Reading a minibinder interface one step at a time

The starting design is a 63-residue minibinder that lays a short strand alongside the C-terminal strand of its target, a phage gp6-like head-tail connector protein from Bacillaceae. All structures and binding effects here are computed predictions, not measurements.

Target sequence: MASLENVKTLLGIFDTSQDSLLNLYLSRAEKFVKNYCNIDEIPVELDEVIEDIAVYRYRMNGVENVKSESKGSLSETYRESLPDDILAQLNRYRRVKVV

Starting binder: QYPYSAEEADRIIDFLISEVERRAGAKIDLPMYDGPLSDQEREDLIDELREVLAQVIEAEANQ

Predicted complex (target, then binder):
């Protein structure tokens, strides 16, 4: 299971001030992975990928928020492509389902 | 041949989808693709479809 503690460690955050926001990023990363791979259950091998997605997106949004703090709109964020190396790790887990 | 041309790969994909659906009596659901398939995405999809077809054929044999 992807870990809030691992994300906090990667970001150098050691208090609880960002926990709700980081959990939101983790939840969104999980939903993205399920949709991208077309899977209902996430294999443990992808836990670190989910954490990396959350970290990547947090850093991209955090930079924007610092720069334009009066107006950040998270709803337009950041449907940007994830880095190729993250997507490559997901591609092996793409599945076809019989419905 | 390895890899297939895009046209060859598309025909193989169509054939494999049709065979899986025909044998399973059900539709298939695909993973997310953002626009037209790349050559690598076509190869990966063909590999996954072959695996699913093998599973459907095995299930028929065990009935």
């Amino acid at each position: 299971m992807a870990s809030l503690e691992n994300v906090k460690t990667l970001l150098g955050i050691f208090d609880t001030s960002q926990d709700s926001l980081l959990n939101l990023y983790l939840s969104r990363a999980e939903k993205f992975v399920k949709n991208y791979c077309n899977i209902d259950e996430i294999p443990v091998e992808l836990d670190e990928v989910i954490e990396d997605i959350a970290v990547y997106r947090y850093r991209m949004n955090g930079v924007e928020n610092v720069k334009s703090e009066s107006k950040g709109s998270l709803s337009e964020t950041y449907r940007e492509s994830l880095p190729d190396d993250i997507l490559a790790q997901l591609n092996r887990y793409r599945r076809v389902k019989v419905v | 041949q390895y890899p297939y041309s895009a046209e060859e790969a598309d025909r193989i994909i169509d054939f494999l989808i049709s065979e899986v659906e025909r044998r399973a009596g059900a539709k298939i659901d695909l993973p997310m693709y953002d626009g037209p398939l790349s050559d690598q995405e076509r190869e990966d999809l063909i590999d996954e479809l072959r695996e699913v077809l093998a599973q459907v054929i095995e299930a028929e044999a065990n009935q």

Binder Lys27 and Asp29 pair, backbone to backbone, with target Val99 and Lys97. In the following loop, binder Pro31, Met32 and Tyr33 settle around target Asn35, Tyr36, Arg94 and Arg95. From the binder's second helix, Glu41 forms a salt bridge with target Arg94, while Glu48, Leu49 and Val52 gather around target Val96. Each step makes substitutions in the best binder so far, called the template.

Q: Would proline 31 to serine be considered an affinity-maturing change?

A: No, it erodes predicted affinity. The proline rests against target Arg94 and Arg95, whereas the serine variant cannot be placed reliably. Losing the ring may cost both packing and loop rigidity.

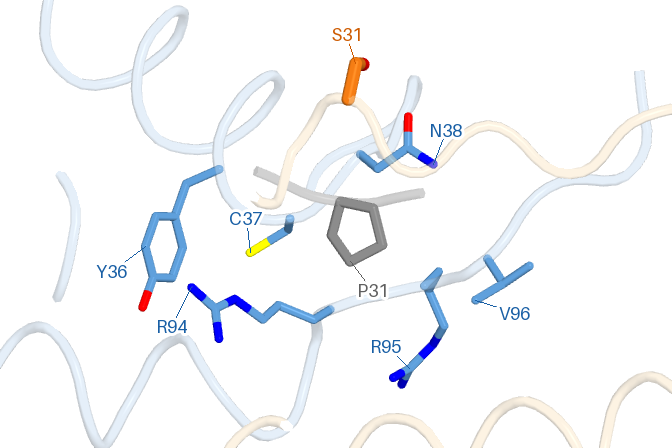
Proline 31 to serine, overlaid on the template's pose, with the old side chain gray, the new one orange and target residues, including Arg94 and Arg95, blue. In every panel, a dashed line is a polar contact in that particular model; the description keeps to bonds found in a majority of the models.

Q: Is a version with isoleucine 28 to valine, aspartate 29 to valine and glutamate 48 to aspartate a better binder than the template?

A: Yes, it is predicted to be better, and it becomes the template. Binder positions 29 and 48 keep their contacts, while Val28 only grazes the target strand. Binder Glu41 gains packing against target Arg94, and binder Leu30 leaves target Val96. No single substitution can take the credit.

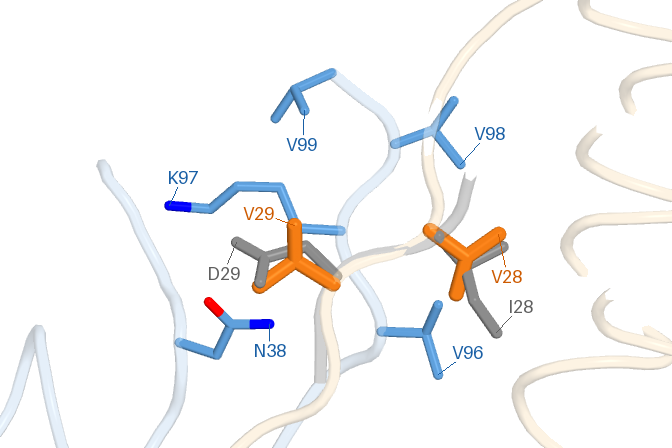
Aspartate 29 to valine and isoleucine 28 to valine, with target Asn38 and Val96 through Val99.

Q: If the binder carried valine 29 to aspartate, proline 31 to serine and methionine 32 to proline, would binding get stronger?

A: No, modelled binding weakens greatly. In the template these positions engage target Asn35, Tyr36, Asn38, Arg94 and Lys97, among others, but the variant has no dependable pose. Serine 31 hurts alone in the starting design and may contribute here, though the effects cannot be separated.

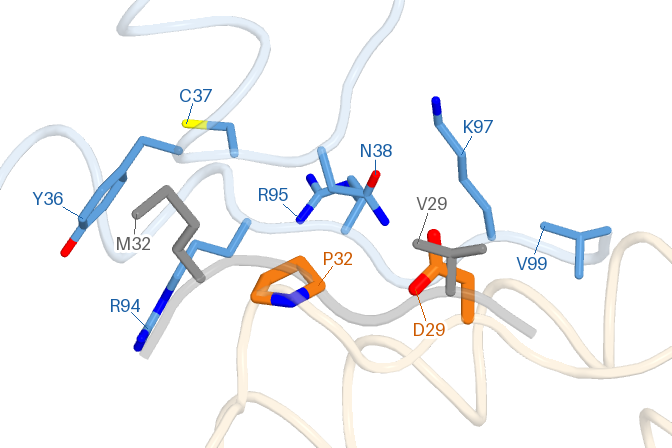
Methionine 32 to proline and valine 29 to aspartate, with target Tyr36, Asn38, Arg94 and Lys97.

Q: How does the leucine 49 to proline variant bind compared with the template?

A: Far more weakly, by prediction, and its placement is uncertain. Leucine meets target Val96 from within a helix. Proline lacks the backbone NH that helices use, so it probably distorts this one.

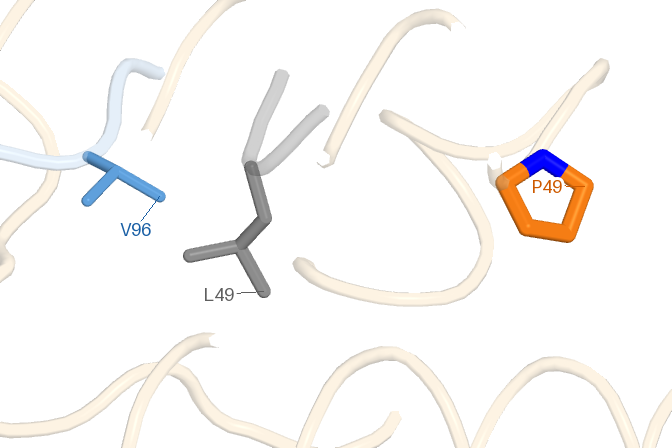
Leucine 49 to proline, overlaid on the template's pose beside target Val96.

Q: Would aspartate 48 to tryptophan mature affinity?

A: No, computed affinity falls sharply, and no trustworthy arrangement emerges. Aspartate fits against target Arg95 and Val96 and hydrogen-bonds to the latter's backbone. Tryptophan lacks that acceptor and is probably too bulky.

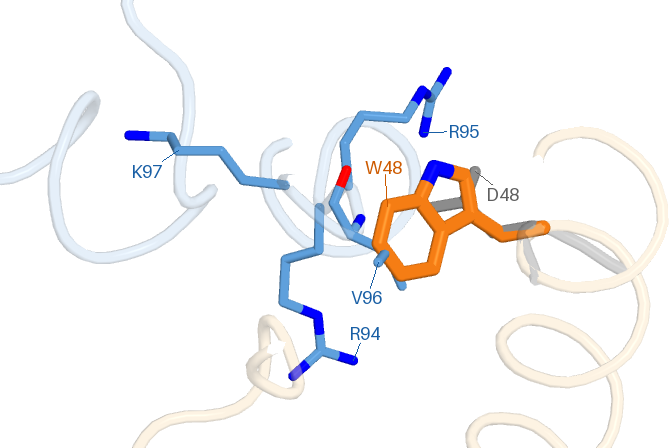
Aspartate 48 to tryptophan, overlaid on the template's pose near target Arg95 and Val96.

Q: Is the valine 29 to tryptophan version a better binder?

A: No, it is predicted to be much poorer, with no reliable docking. Valine leans on target Val99 while its backbone bonds to target Asn38 and Lys97. A large indole may crowd this pairing.

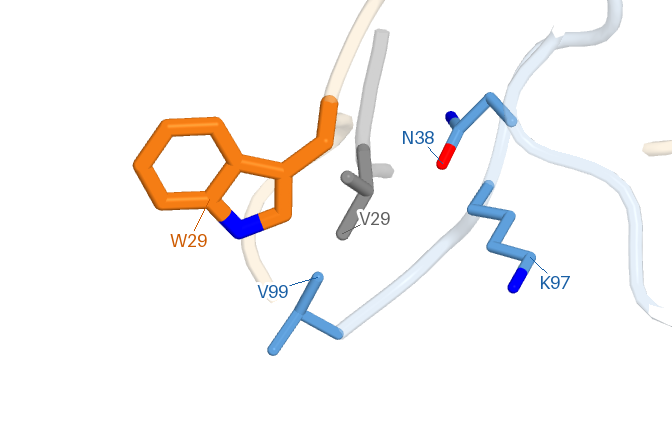
Valine 29 to tryptophan, with target Asn38, Lys97 and Val99.

Q: If the binder carried lysine 27 to methionine, would binding get stronger?

A: No, it is expected to stay about the same. Both residues bond to target Val99 through the backbone, which suggests the positive charge adds little.

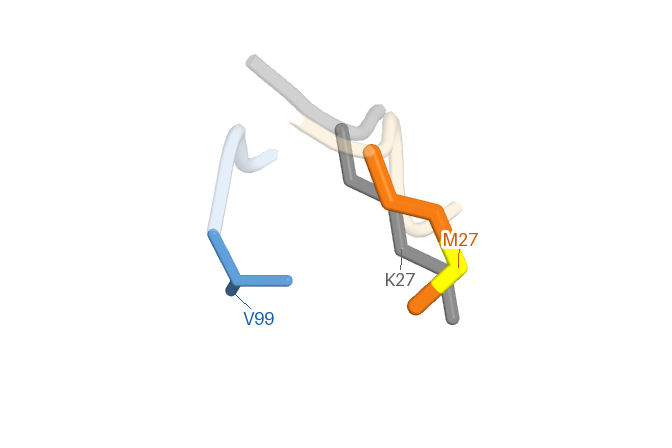
Lysine 27 to methionine, with target Val99.

Q: How does the glutamate 41 to asparagine variant compare with the template?

A: It binds more weakly in the model. The shorter, neutral asparagine gives up the salt bridge and hardly reaches target Arg94. Binder Met32 also loses its backbone bond with target Tyr36, and either loss could matter.

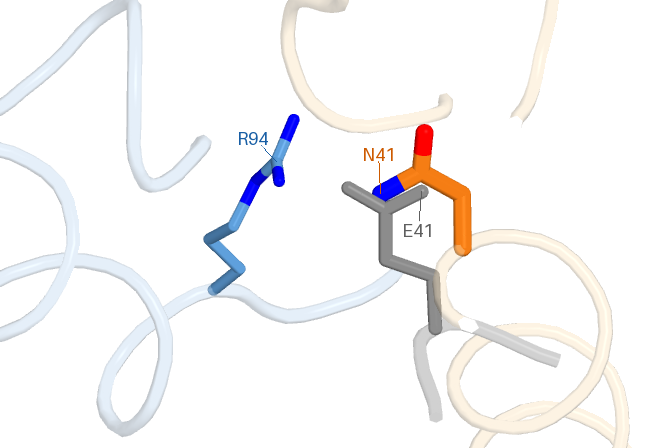
Glutamate 41 to asparagine, with target Arg94.

Q: Would lysine 27 to arginine count as affinity-maturing?

A: No, predicted affinity stays flat. The backbone bond with target Val99 persists, and the guanidinium group finds no new partner.

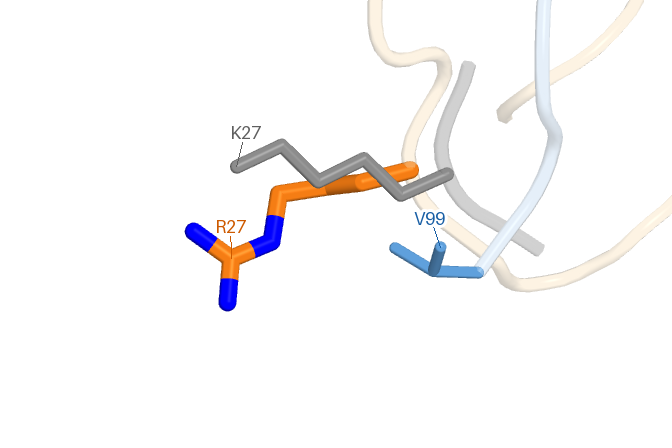
Lysine 27 to arginine, with target Val99.

Q: Does leucine 49 to tryptophan make a better binder?

A: No, it makes a far poorer one in the prediction, without a settled position on the target. The space leucine fills beside target Val96 seems too tight for a double ring.

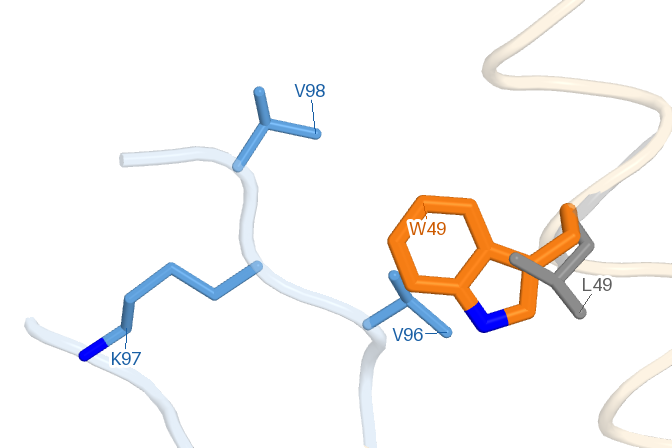
Leucine 49 to tryptophan, overlaid on the template's pose near target Val96, Lys97 and Val98.

Q: Would binding strengthen if the binder carried lysine 27 to threonine?

A: No, computed binding is about the same. Branched threonine generally suits strands, but here it simply preserves the backbone bond with target Val99.

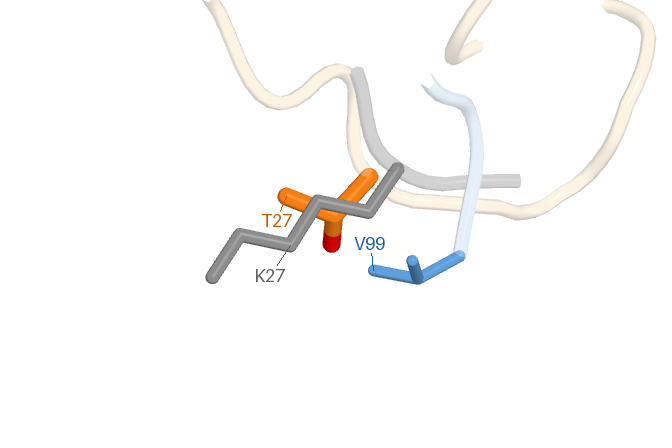
Lysine 27 to threonine, with target Val99.

Q: How does the valine 29 to isoleucine variant bind?

A: It is predicted to bind much as the template does, so valine stays. The backbone bonds and the contact with target Val99 remain, and added packing against target Lys97 brings no clear benefit.

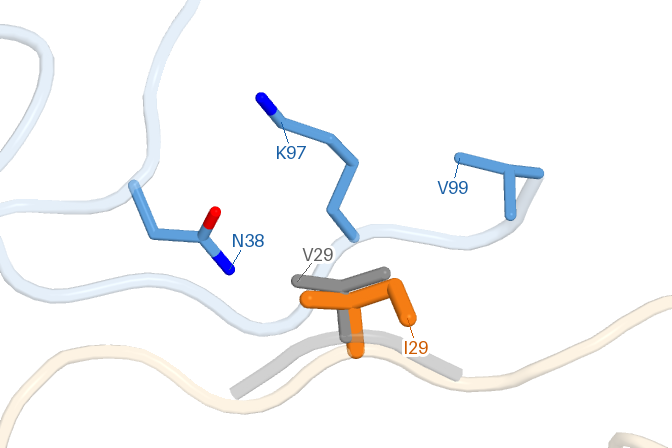
Valine 29 to isoleucine, with target Asn38, Lys97 and Val99.

Q: Would lysine 27 to glutamate mature affinity?

A: No, modelled affinity stays level, and lysine is kept. Even reversing the charge leaves the bond with target Val99 intact, so this position appears to work through its backbone.

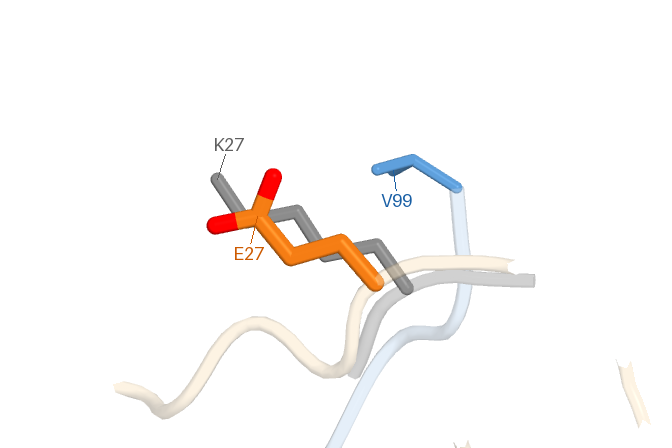
Lysine 27 to glutamate, with target Val99.

Q: Is the valine 29 to serine version a better binder?

A: Yes, it is predicted to be far better, and it becomes the template. Serine keeps valine's contacts, adds a side-chain hydrogen bond to target Asn38 and nestles against target Lys97. Binder Leu30 regains target Val96, and binder Pro31 reaches target Cys37. The small hydroxyl probably satisfies the asparagine's amide while letting the loop sit closer.

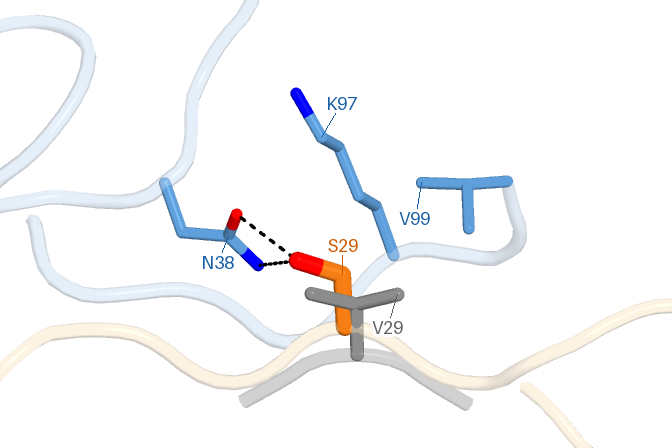
Valine 29 to serine, with target Asn38, Lys97 and Val99.

Q: If the binder carried leucine 49 to tyrosine, would binding get stronger?

A: No, it is expected to weaken greatly. Tyrosine still touches target Val96, but binder Leu30 no longer does, and binder Ser29 loses its packing against target Lys97 and Val99. The ring may wedge the neighboring segment away.

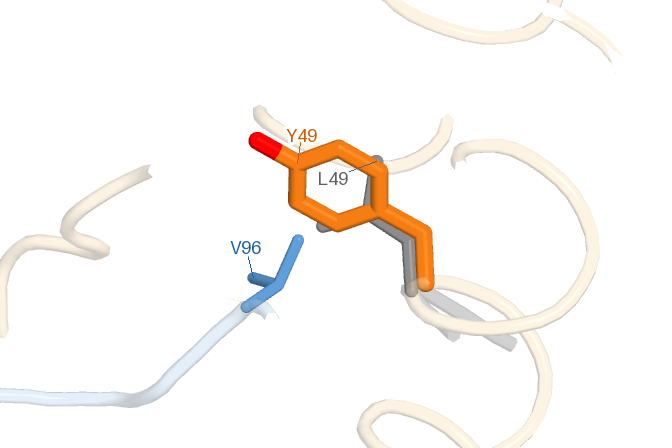
Leucine 49 to tyrosine, with target Val96.

Q: How does the methionine 32 to proline variant compare with the template?

A: It binds more tightly in the model and is carried forward. Proline retains the packing against target Asn35 and Tyr36 and the backbone bond to target Arg94. Yet the backbone bond with target Tyr36 disappears, binder Pro31 leaves target Cys37, and binder Glu41 loses its packing and salt bridge with target Arg94. The contacts do not explain the gain, though a stiffer loop might. This substitution also belongs to the unfavorable trio in the third step, showing how a combination can hide a useful member.

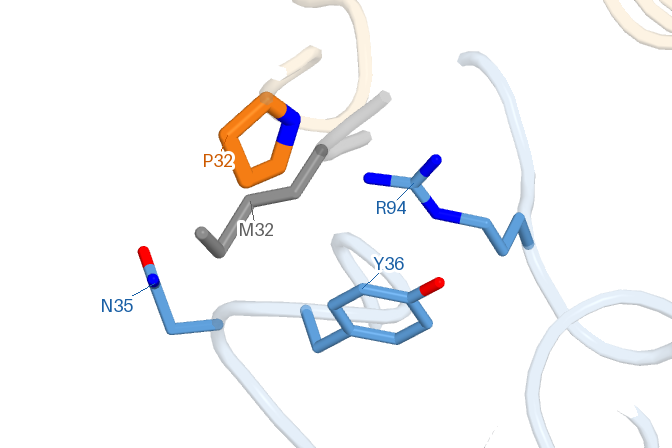
Methionine 32 to proline, with target Asn35, Tyr36 and Arg94.

Q: Would proline 31 to serine mature affinity in this template?

A: No, it severely erodes predicted affinity. Proline lies against target Asn38, Arg94 and Arg95, and with serine the pose becomes uncertain. The neighboring binder Pro32 apparently cannot compensate.

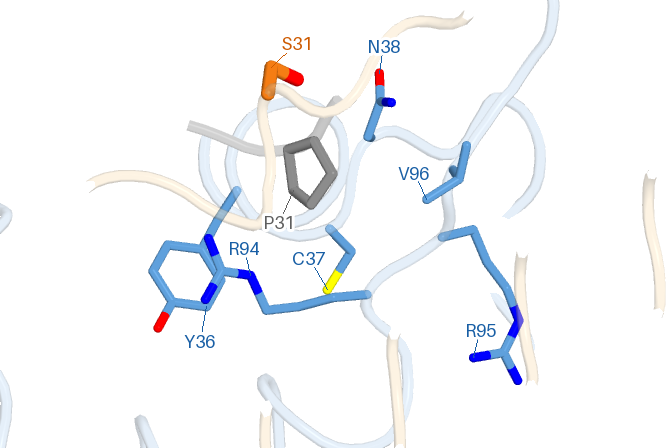
Proline 31 to serine, with target Asn38, Arg94 and Arg95.

Q: Is the proline 31 to arginine version a better binder?

A: No, it is computed to be much poorer and cannot be positioned with confidence. It gives up the ring that fits against target Arg94 and Arg95, and its positive charge may be repelled by theirs.

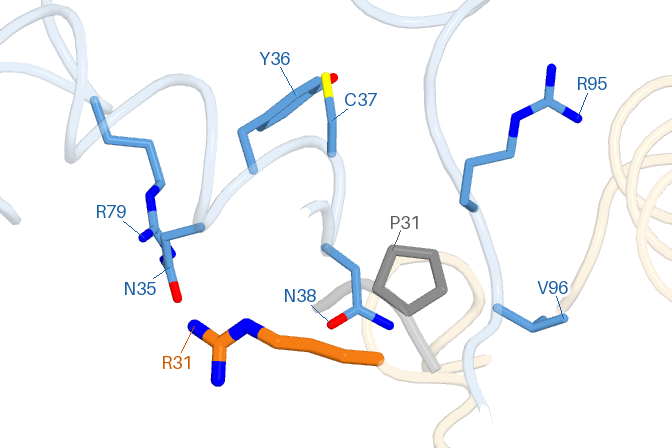
Proline 31 to arginine, with target Asn38, Arg79 and Arg95.

The best design overall is the template from the sixteenth step, with a confidently modelled interface and far better predicted binding than the start. It carries isoleucine 28 to valine, aspartate 29 to serine, methionine 32 to proline and glutamate 48 to aspartate.

Final binder: QYPYSAEEADRIIDFLISEVERRAGAKVSLPPYDGPLSDQEREDLIDDLREVLAQVIEAEANQ

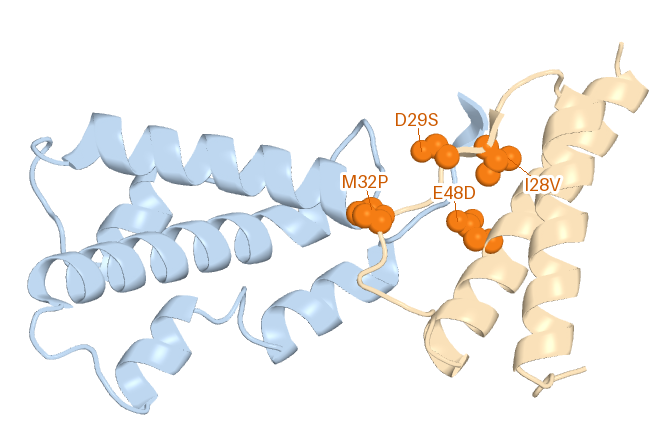
The final complex, with the target pale blue, the binder pale orange and side chains that differ from the start as orange spheres.

The predictions favor a binder that pairs its backbone with target Lys97 and Val99. Binder position 27 tolerates every side chain tried, while position 29 does best with a small serine that hydrogen-bonds to target Asn38. In the binder's loop, they favor prolines at 31 and 32, against target Asn35, Tyr36, Asn38, Arg94 and Arg95, with binder Tyr33 also on target Arg94. Around target Val96, they favor leucine at binder position 49 and a compact hydrogen-bond acceptor such as aspartate at 48. Binder Glu41 helps in an earlier template, but the best design manages without its salt bridge. The substitutions to avoid are serine or arginine at 31, tryptophan at 29 or 48, and proline or a large aromatic at 49.